The target here is a TRAM domain-containing protein from Sphingomonadaceae, possibly just one domain of it. TRAM domains are small β-rich modules best known for binding RNA.

Target sequence: MDERLKTLQAQIIADQLAFNQATVGKRTRVLIEKPGRKPGQLVGKSPWLQSVHVYADGARIGDMIDVDIVSAGPNSLAGELTTRKEAA

The site combined strand residues (R27, Y55, D63, M64, I65, D66, D68, V70, E80) with loop residues (P39, G40, A56 to R60, and L81 to A88). It therefore offered greasy patches, several acids and a basic cluster around R84 and K85. The binder was a nanobody, numbered sequentially along its chain.

Starting nanobody: QVQLQESGGGLVQAGGSLRLSCTASGRTLSTYPVGWFRQAPGKDREFVAAISWSGIRTDNAGSVKGRFTISRDNAKNTVYLQMNSLKPEDTAVYYCAAESYTSSRGSDPYTYWGQGTQVTVSS

Predicted structure:
Amino acid sequence: MDERLKTLQAQIIADQLAFNQATVGKRTRVLIEKPGRKPGQLVGKSPWLQSVHVYADGARIGDMIDVDIVSAGPNSLAGELTTRKEAA
Amino acid sequence: QVQLQESGGGLVQAGGSLRLSCTASGRTLSTYPVGWFRQAPGKDREFVAAISWSGIRTDNAGSVKGRFTISRDNAKNTVYLQMNSLKPEDTAVYYCAAESYTSSRGSDPYTYWGQGTQVTVSS
Repeated sequence: MDERLKTLQAQIIADQLAFNQATVGKRTRVLIEKPGRKPGQLVGKSPWLQSVHVYADGARIGDMIDVDIVSAGPNSLAGELTTRKEAA
Repeated sequence: QVQLQESGGGLVQAGGSLRLSCTASGRTLSTYPVGWFRQAPGKDREFVAAISWSGIRTDNAGSVKGRFTISRDNAKNTVYLQMNSLKPEDTAVYYCAAESYTSSRGSDPYTYWGQGTQVTVSS
């Protein structure tokens, strides 16, 4: 296999990671699409089509939820529900 | 189902400190945002502090800012409320609660509640 192909693939992975890491610390809307791998985990998409994993007990596929992005890898983001100050 | 249990309450003199703990049974607390609330006699329940499941974000009510610190140890499945410089007006039953998502307006976002622990601050 051509060394140029390996170099291109490494650059694409690095660029994706940099883009995802720039999202850390931001709040975004996530469209919930499917269950994740871990119990209680869901996976959805940001407006930029990044995959976002989040624990959101009670959320359903199709919900659009607000998520704080807390970490990133090349293939996905980790998000969390915002904390709430209200109690009914 | 998440069952929550508070501990660490008691009687303390003004200026003193207490640390409350909130533990869960049945399921891990580590995937939930957790809040502390308190209710004094004759008053509505009020927000005290909250922590995100990752622990990265915390919020405190203004009346306790600088005196109370919320933290979590997910390896021990426990959320803590460190209460310093206690005042008589901090006297209340303290509750921990875990948040779940709800899409409905008017629904309480805190779905799971402990039974409460009494904190009494004498002057």

In the starting model, CDR1 sat near the target's Y55 and D57, CDR2 near E80, V70 and D68, and CDR3 ran from A56 through to the R84 to A88 tail. All of this is in silico: the structures are modelled, and each outcome is a prediction read from a model's score for the interface, not a measurement.

The first variant combined L29F, T31R and S103L, all in the binder. Predicted affinity class: improved, by a plain margin. L29 had made no steady contact, whereas F29 packed against the target's G40. R31 kept the packing on Y55 that T31 had, and position 103 stayed free of steady contact. Nearby, S30 gained an H-bond to D57 while Y32 lost its own. The aromatic ring at 29 probably added useful surface, but the three substitutions weren't separated. All three went into the parent.

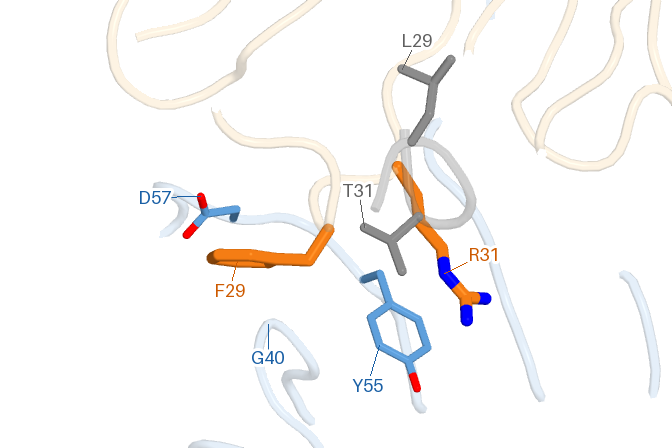
Close-up of T31R and L29F near target residues G40, Y55 and D57, with the old side chains gray, the new ones orange and the target blue. The close-ups each come from a single predicted structure, whose polar contacts are dashed; the text follows the consensus of the predictions, so the two can differ.

Next came D59Y, Y101H and R105K. With these installed, the binder was predicted to prove far inferior, and the parent stayed put. In the parent, D59 H-bonded to T83 and packed on K85, Y101 packed on I65 and L81, and R105 formed a salt bridge with D63. The variant's modelled pose was too uncertain to read contacts from. One likely factor is that D59Y removed a negative charge sitting beside K85, though the blame can't be divided.

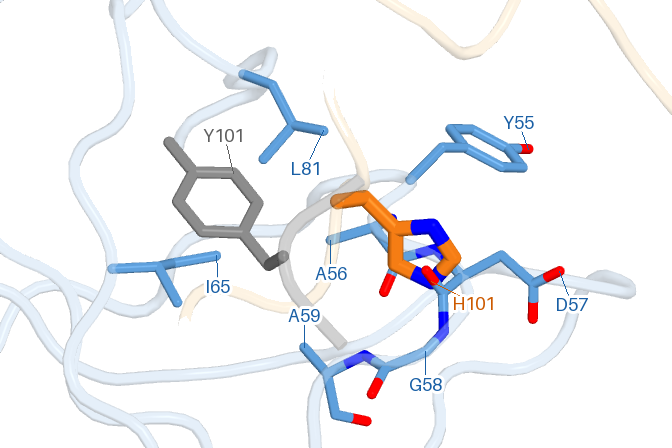
Close-up of Y101H, laid onto the earlier design's pose, with target residues Y55, A56, D57, G58, A59, I65 and L81.

D108R was tried alone, in CDR3. Scored, the variant's predicted verdict was beneficial, by a plain margin, so R108 joined the parent. D108 had packed on A88; R108 instead made an H-bond to R84 through its own backbone. Elsewhere, P33 reached T82, F37 packed on K85, and Y101 H-bonded to the backbone of G58. The new arginine side chain had no recorded contact of its own, so the contacts only partly explain the gain.

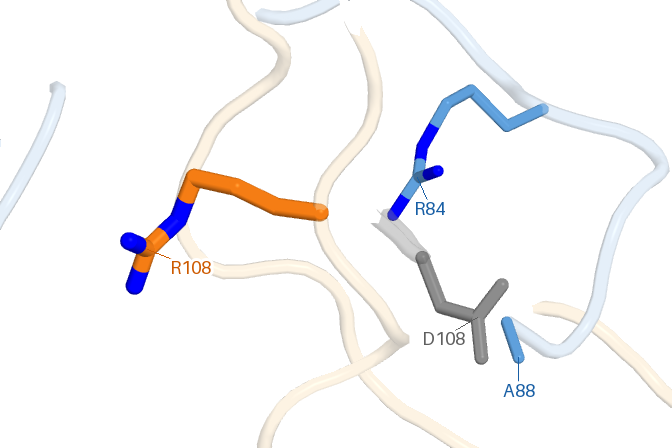
Close-up of D108R with target residues R84 and A88.

The next variant carried R27K, S30T and S107I. Given these, the model expected improved binding, again plainly, and all three were kept. The binder's K27 touched nothing steadily, just like R27 before it. T30 kept an H-bond to D57, now to its backbone. I107 packed on the target's R84, which S107 had hardly reached, and L103 swapped D63 for I65. The larger side chain at 107 may have helped by covering more of R84, but no substitution was isolated.

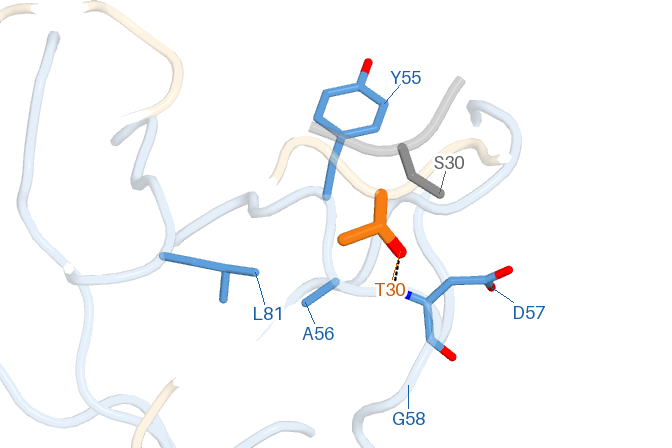
Close-up of S30T with target residues Y55, A56, D57, G58 and L81.

Let's talk about R31N, S54G and R108S together. The prediction was that they hurt binding to the target badly, so the parent was unchanged. R31 had packed on Y55 and paired with it backbone to backbone, S54 had H-bonded to E80 through both backbone and side chain, and R108 had only grazed G58 and R84. No reliable pose came back for the variant. S54G certainly removed the hydroxyl that had faced E80, which is a plausible part of the loss.

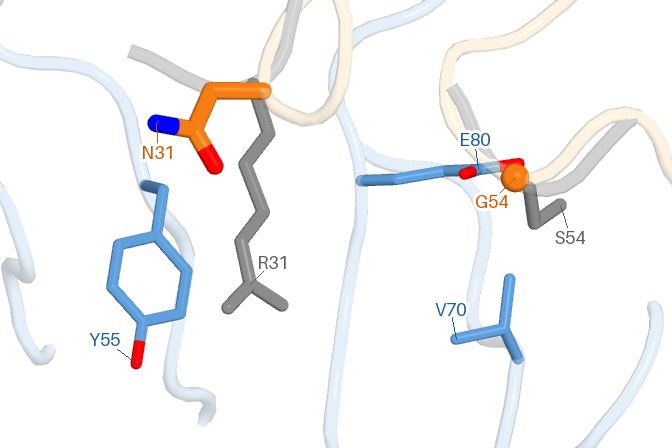
Close-up of R31N and S54G, laid onto the earlier design's pose, with target residues Y55, V70 and E80.

P33N was a single substitution in CDR1. Predicted affinity class: compromised, and heavily, so P33 stayed. The proline had packed on L81, T82 and T83. N33 kept T83 and H-bonded to the backbone of L81, and R57 picked up a salt bridge with D68. Against that, T30 lost its H-bond to D57, R31 its backbone pairing with Y55, and T102 its packing on D66. A polar amide is probably a poorer match than proline for the nonpolar side of this patch.

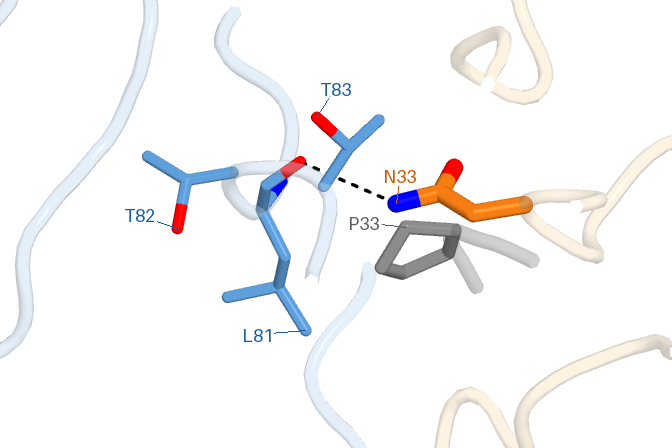
Close-up of P33N with target residues L81, T82 and T83.

R31S was also tested alone. With it installed, the binder was predicted to prove much inferior, and R31 was retained. S31 still packed on Y55 but lost the backbone pairing there. F29 also let go of P39, T30 lost D57, and T102 lost D66, while Y101 gained A59. The short serine probably covered less of the Y55 ring than arginine did.

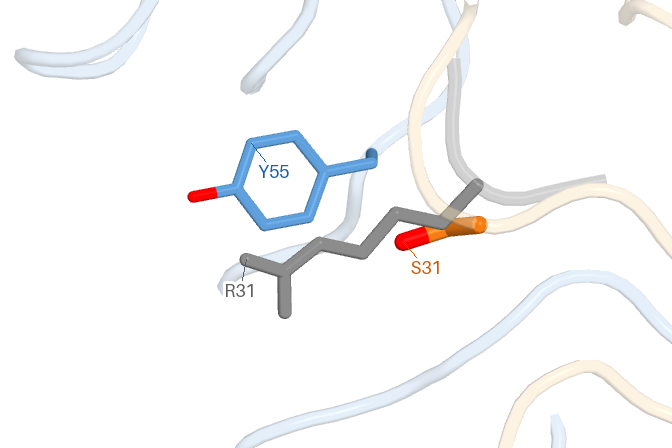
Close-up of R31S with target residue Y55.

Then I56E, I107Q and P109V went in together. Scored, the variant's predicted verdict was strongly detrimental, and none was kept. I56 had packed on V70, I107 on R84 and P109 on A88. The new pose couldn't be trusted, so the replacement contacts are unknown. Putting a charged glutamate where isoleucine had met the nonpolar V70 is the likeliest chemical problem, though it wasn't tested separately.

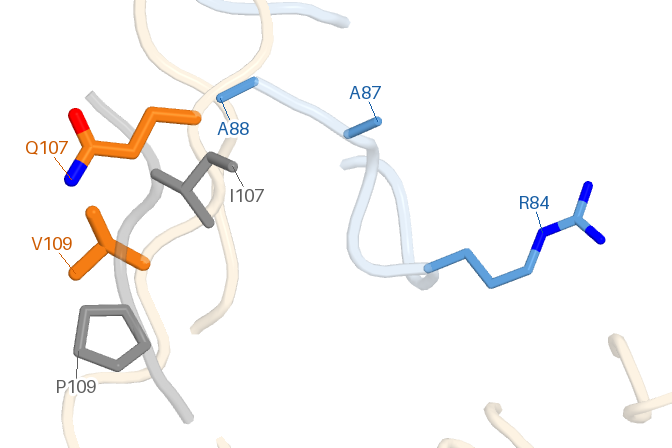
Close-up of P109V and I107Q with target residues R84, A87 and A88.

The next set was S100D, S104A and Y110K, all in CDR3. Given these, the model expected greatly diminished binding, and the parent carried on. S100 had H-bonded to R84, S104 had H-bonded to the backbone of M64, and Y110 had packed on R84 and A87 while H-bonding to R84's backbone. Again there was no dependable pose. K110 would have brought positive charge towards R84, which may have outweighed any attraction between D100 and that same arginine.

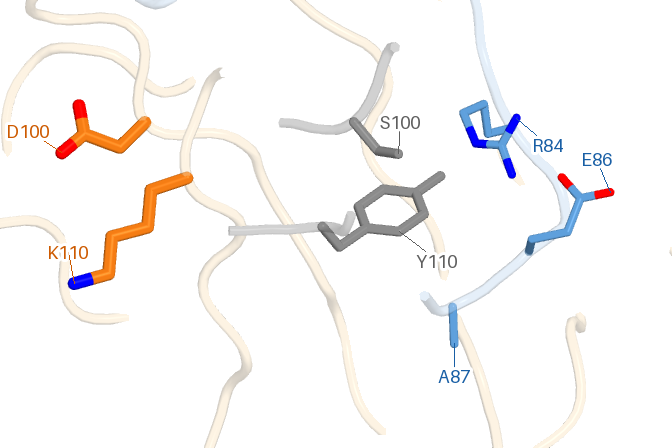
Close-up of Y110K and S100D, laid onto the earlier design's pose, with target residues R84, E86 and A87.

Let's talk about F29I, another single substitution. It was predicted to hurt binding to the target by a large margin, so F29 stayed. The phenylalanine had packed on P39 and G40; I29 held neither. The H-bonds of T30 and R31 to D57 and Y55 went too, as did L103's packing on I65, although Y101 gained A59 and I65. Isoleucine lacks the broad, flat ring, which probably matters for reaching this loop.

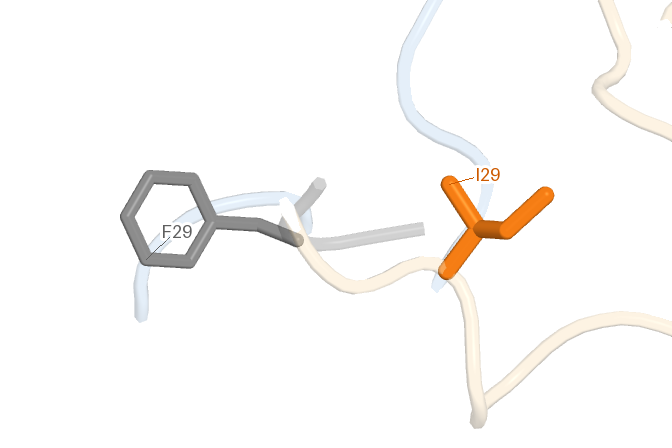
Close-up of F29I, with the old binder laid onto the new pose and no target residue close enough to be drawn.

W53Y, R57Y and Y101M followed. Predicted affinity class: compromised, plainly rather than drastically, and the parent stood. Locally the swaps looked fine: Y53 made a backbone H-bond to E80, Y57 packed on D68 and H-bonded to the backbone of I69, and M101 packed on A56, A59 and L81. The recorded costs were the CDR1 H-bonds from T30 to D57 and R31 to Y55. The contacts don't clearly explain the drop.

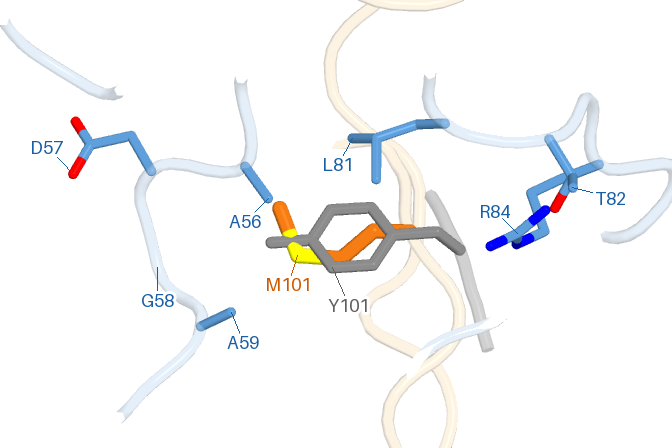
Close-up of Y101M with target residues A56, D57, G58, A59, L81, T82 and R84.

Another variant joined T30S, I56A and I107G. With these installed, the binder was predicted to prove inferior, by a plain margin, and they were dropped. S30 just brushed D57 instead of H-bonding to its backbone, A56 only skimmed V70 and E80, and G107 lost R84. R31's backbone pairing with Y55 and L103's packing on I65 also vanished. All three substitutions trimmed side chains, so lost contact surface is the probable cause.

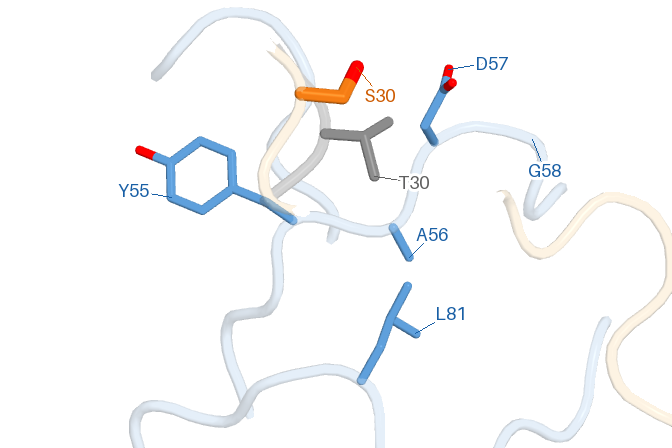
Close-up of T30S with target residues Y55, A56, D57, G58 and L81.

S52Y, L103T and Y110N came next. Scored, the variant's predicted verdict was severely detrimental, leaving the parent as it was. S52 had H-bonded to E80, L103 had packed on I65, and Y110 had both packed on R84 and A87 and H-bonded to R84's backbone. The model gave no pose worth interpreting. Replacing Y110 with asparagine removed an aromatic ring from that packing, a reasonable suspect but not an isolated one.

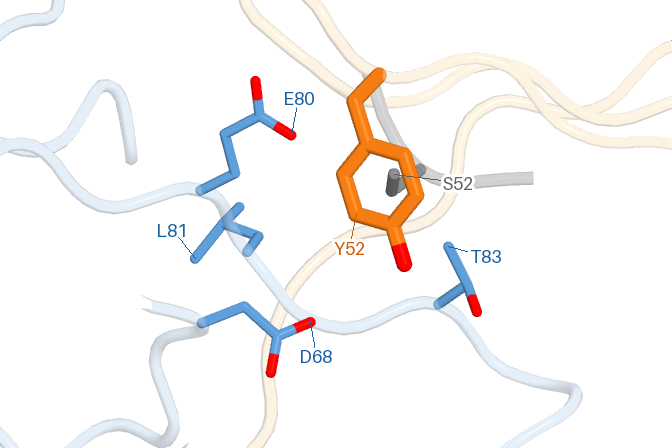
Close-up of S52Y with target residues D68, E80, L81 and T83.

With S100G, L103E and Y110F, the model expected sharply diminished binding, and the parent held. None of the three new residues kept a steady contact, so the links to R84, I65 and A87 were gone. T102 also lost its backbone pairing with D66. R57 gained a salt bridge with D68, and Y101 gained A59 and I65. E103 put a negative charge where leucine had met nonpolar I65, which probably contributed.

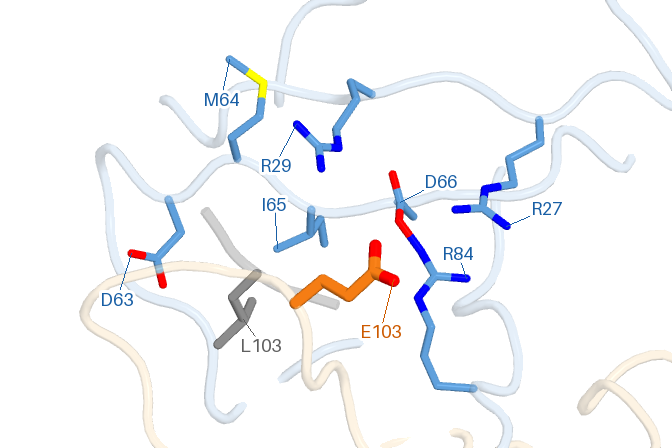
Close-up of L103E with target residues R27, R29, D63, M64, I65, D66 and R84.

Let's talk about R31I, S100V and L103Y. They were predicted to hurt binding to the target substantially, and none was adopted. The whole pose shifted. I31 still packed on Y55 but without the backbone pairing, V100 merely touched D57, and Y103 lost I65. T30's H-bond to D57 disappeared as well, while Y101 gained A59 and I65. Valine can't replace the side-chain H-bond that S100 made to R84, which may be part of the story.

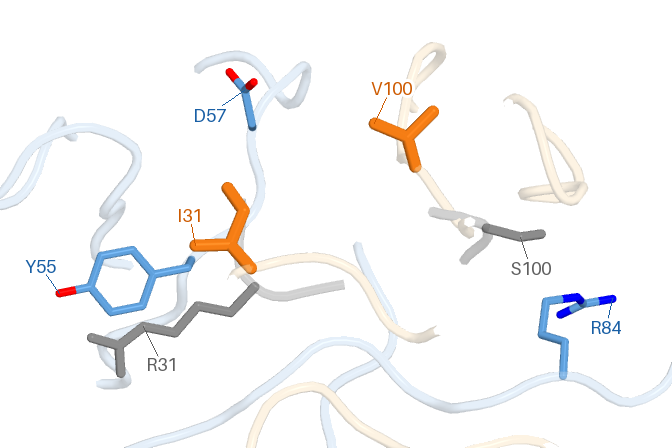
Close-up of R31I and S100V with target residues Y55, D57 and R84.

T30S, L103R and I107S were tried together. Predicted affinity class: compromised, by a plain margin, so the parent was unchanged. S30 kept its H-bond to the backbone of D57. R103 gained a salt bridge with D63 but sat close to R60, and S107 hardly met R84. The backbone pairings of R31 with Y55 and T102 with D66 were lost, despite new Y101 contacts with D63, A59 and I65. Repulsion between R103 and R60 probably offset some of the salt bridge's value.

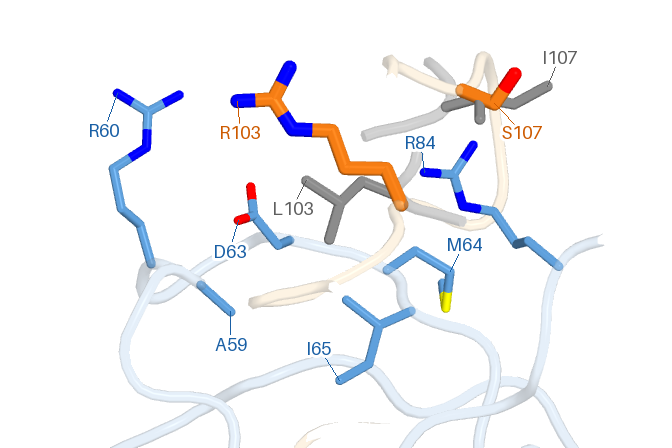
Close-up of L103R and I107S with target residues A59, R60, D63, M64, I65 and R84.

The best design overall was therefore the parent left after S107I went in, carrying R27K, L29F, S30T, T31R, S103L, S107I and D108R. It was predicted to bind far better than the start, with moderate confidence in the modelled interface.

Best nanobody: QVQLQESGGGLVQAGGSLRLSCTASGKTFTRYPVGWFRQAPGKDREFVAAISWSGIRTDNAGSVKGRFTISRDNAKNTVYLQMNSLKPEDTAVYYCAAESYTLSRGIRPYTYWGQGTQVTVSS

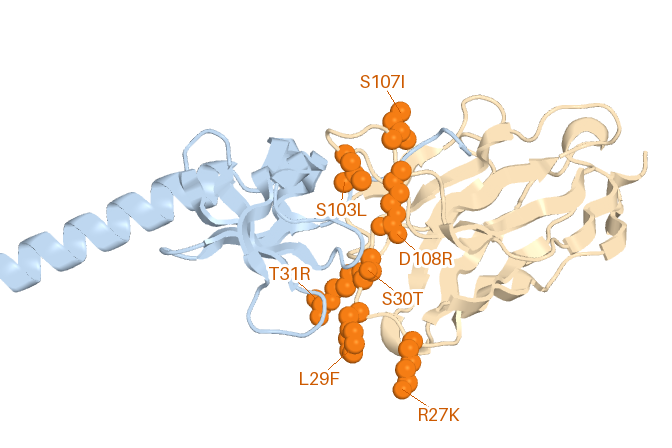
The whole final complex, with the target pale blue, the binder pale orange and the side chains that differ from the start shown as orange spheres.

So what does this target want from a binder? The clearest lessons come from single substitutions. The predictions favor an aromatic F29 against P39 and G40, a compact nonpolar P33 against L81 to T83, and a long R31 over Y55. They also favor R108 over aspartate, though the contacts don't fully say why.

The rest is more tentative, because those edits came in groups. In CDR3, the predictions favor nonpolar L103 by I65 and I107 by R84, small polar S100 H-bonding to R84, and Y110, whose ring and hydroxyl both seem to be used. R105 looks worth keeping for its salt bridge with D63. In CDR2, keep nonpolar I56 on V70, and small polar S52 and S54 facing E80. T30 suits D57, but serine can make that H-bond too.

I'd avoid trimming these side chains, placing charge against I65 or V70, or adding positive charge at 110 near R84. Be wary, too, of judging a variant by one new H-bond or salt bridge: several gained one while losing contacts elsewhere, and were still predicted to bind worse.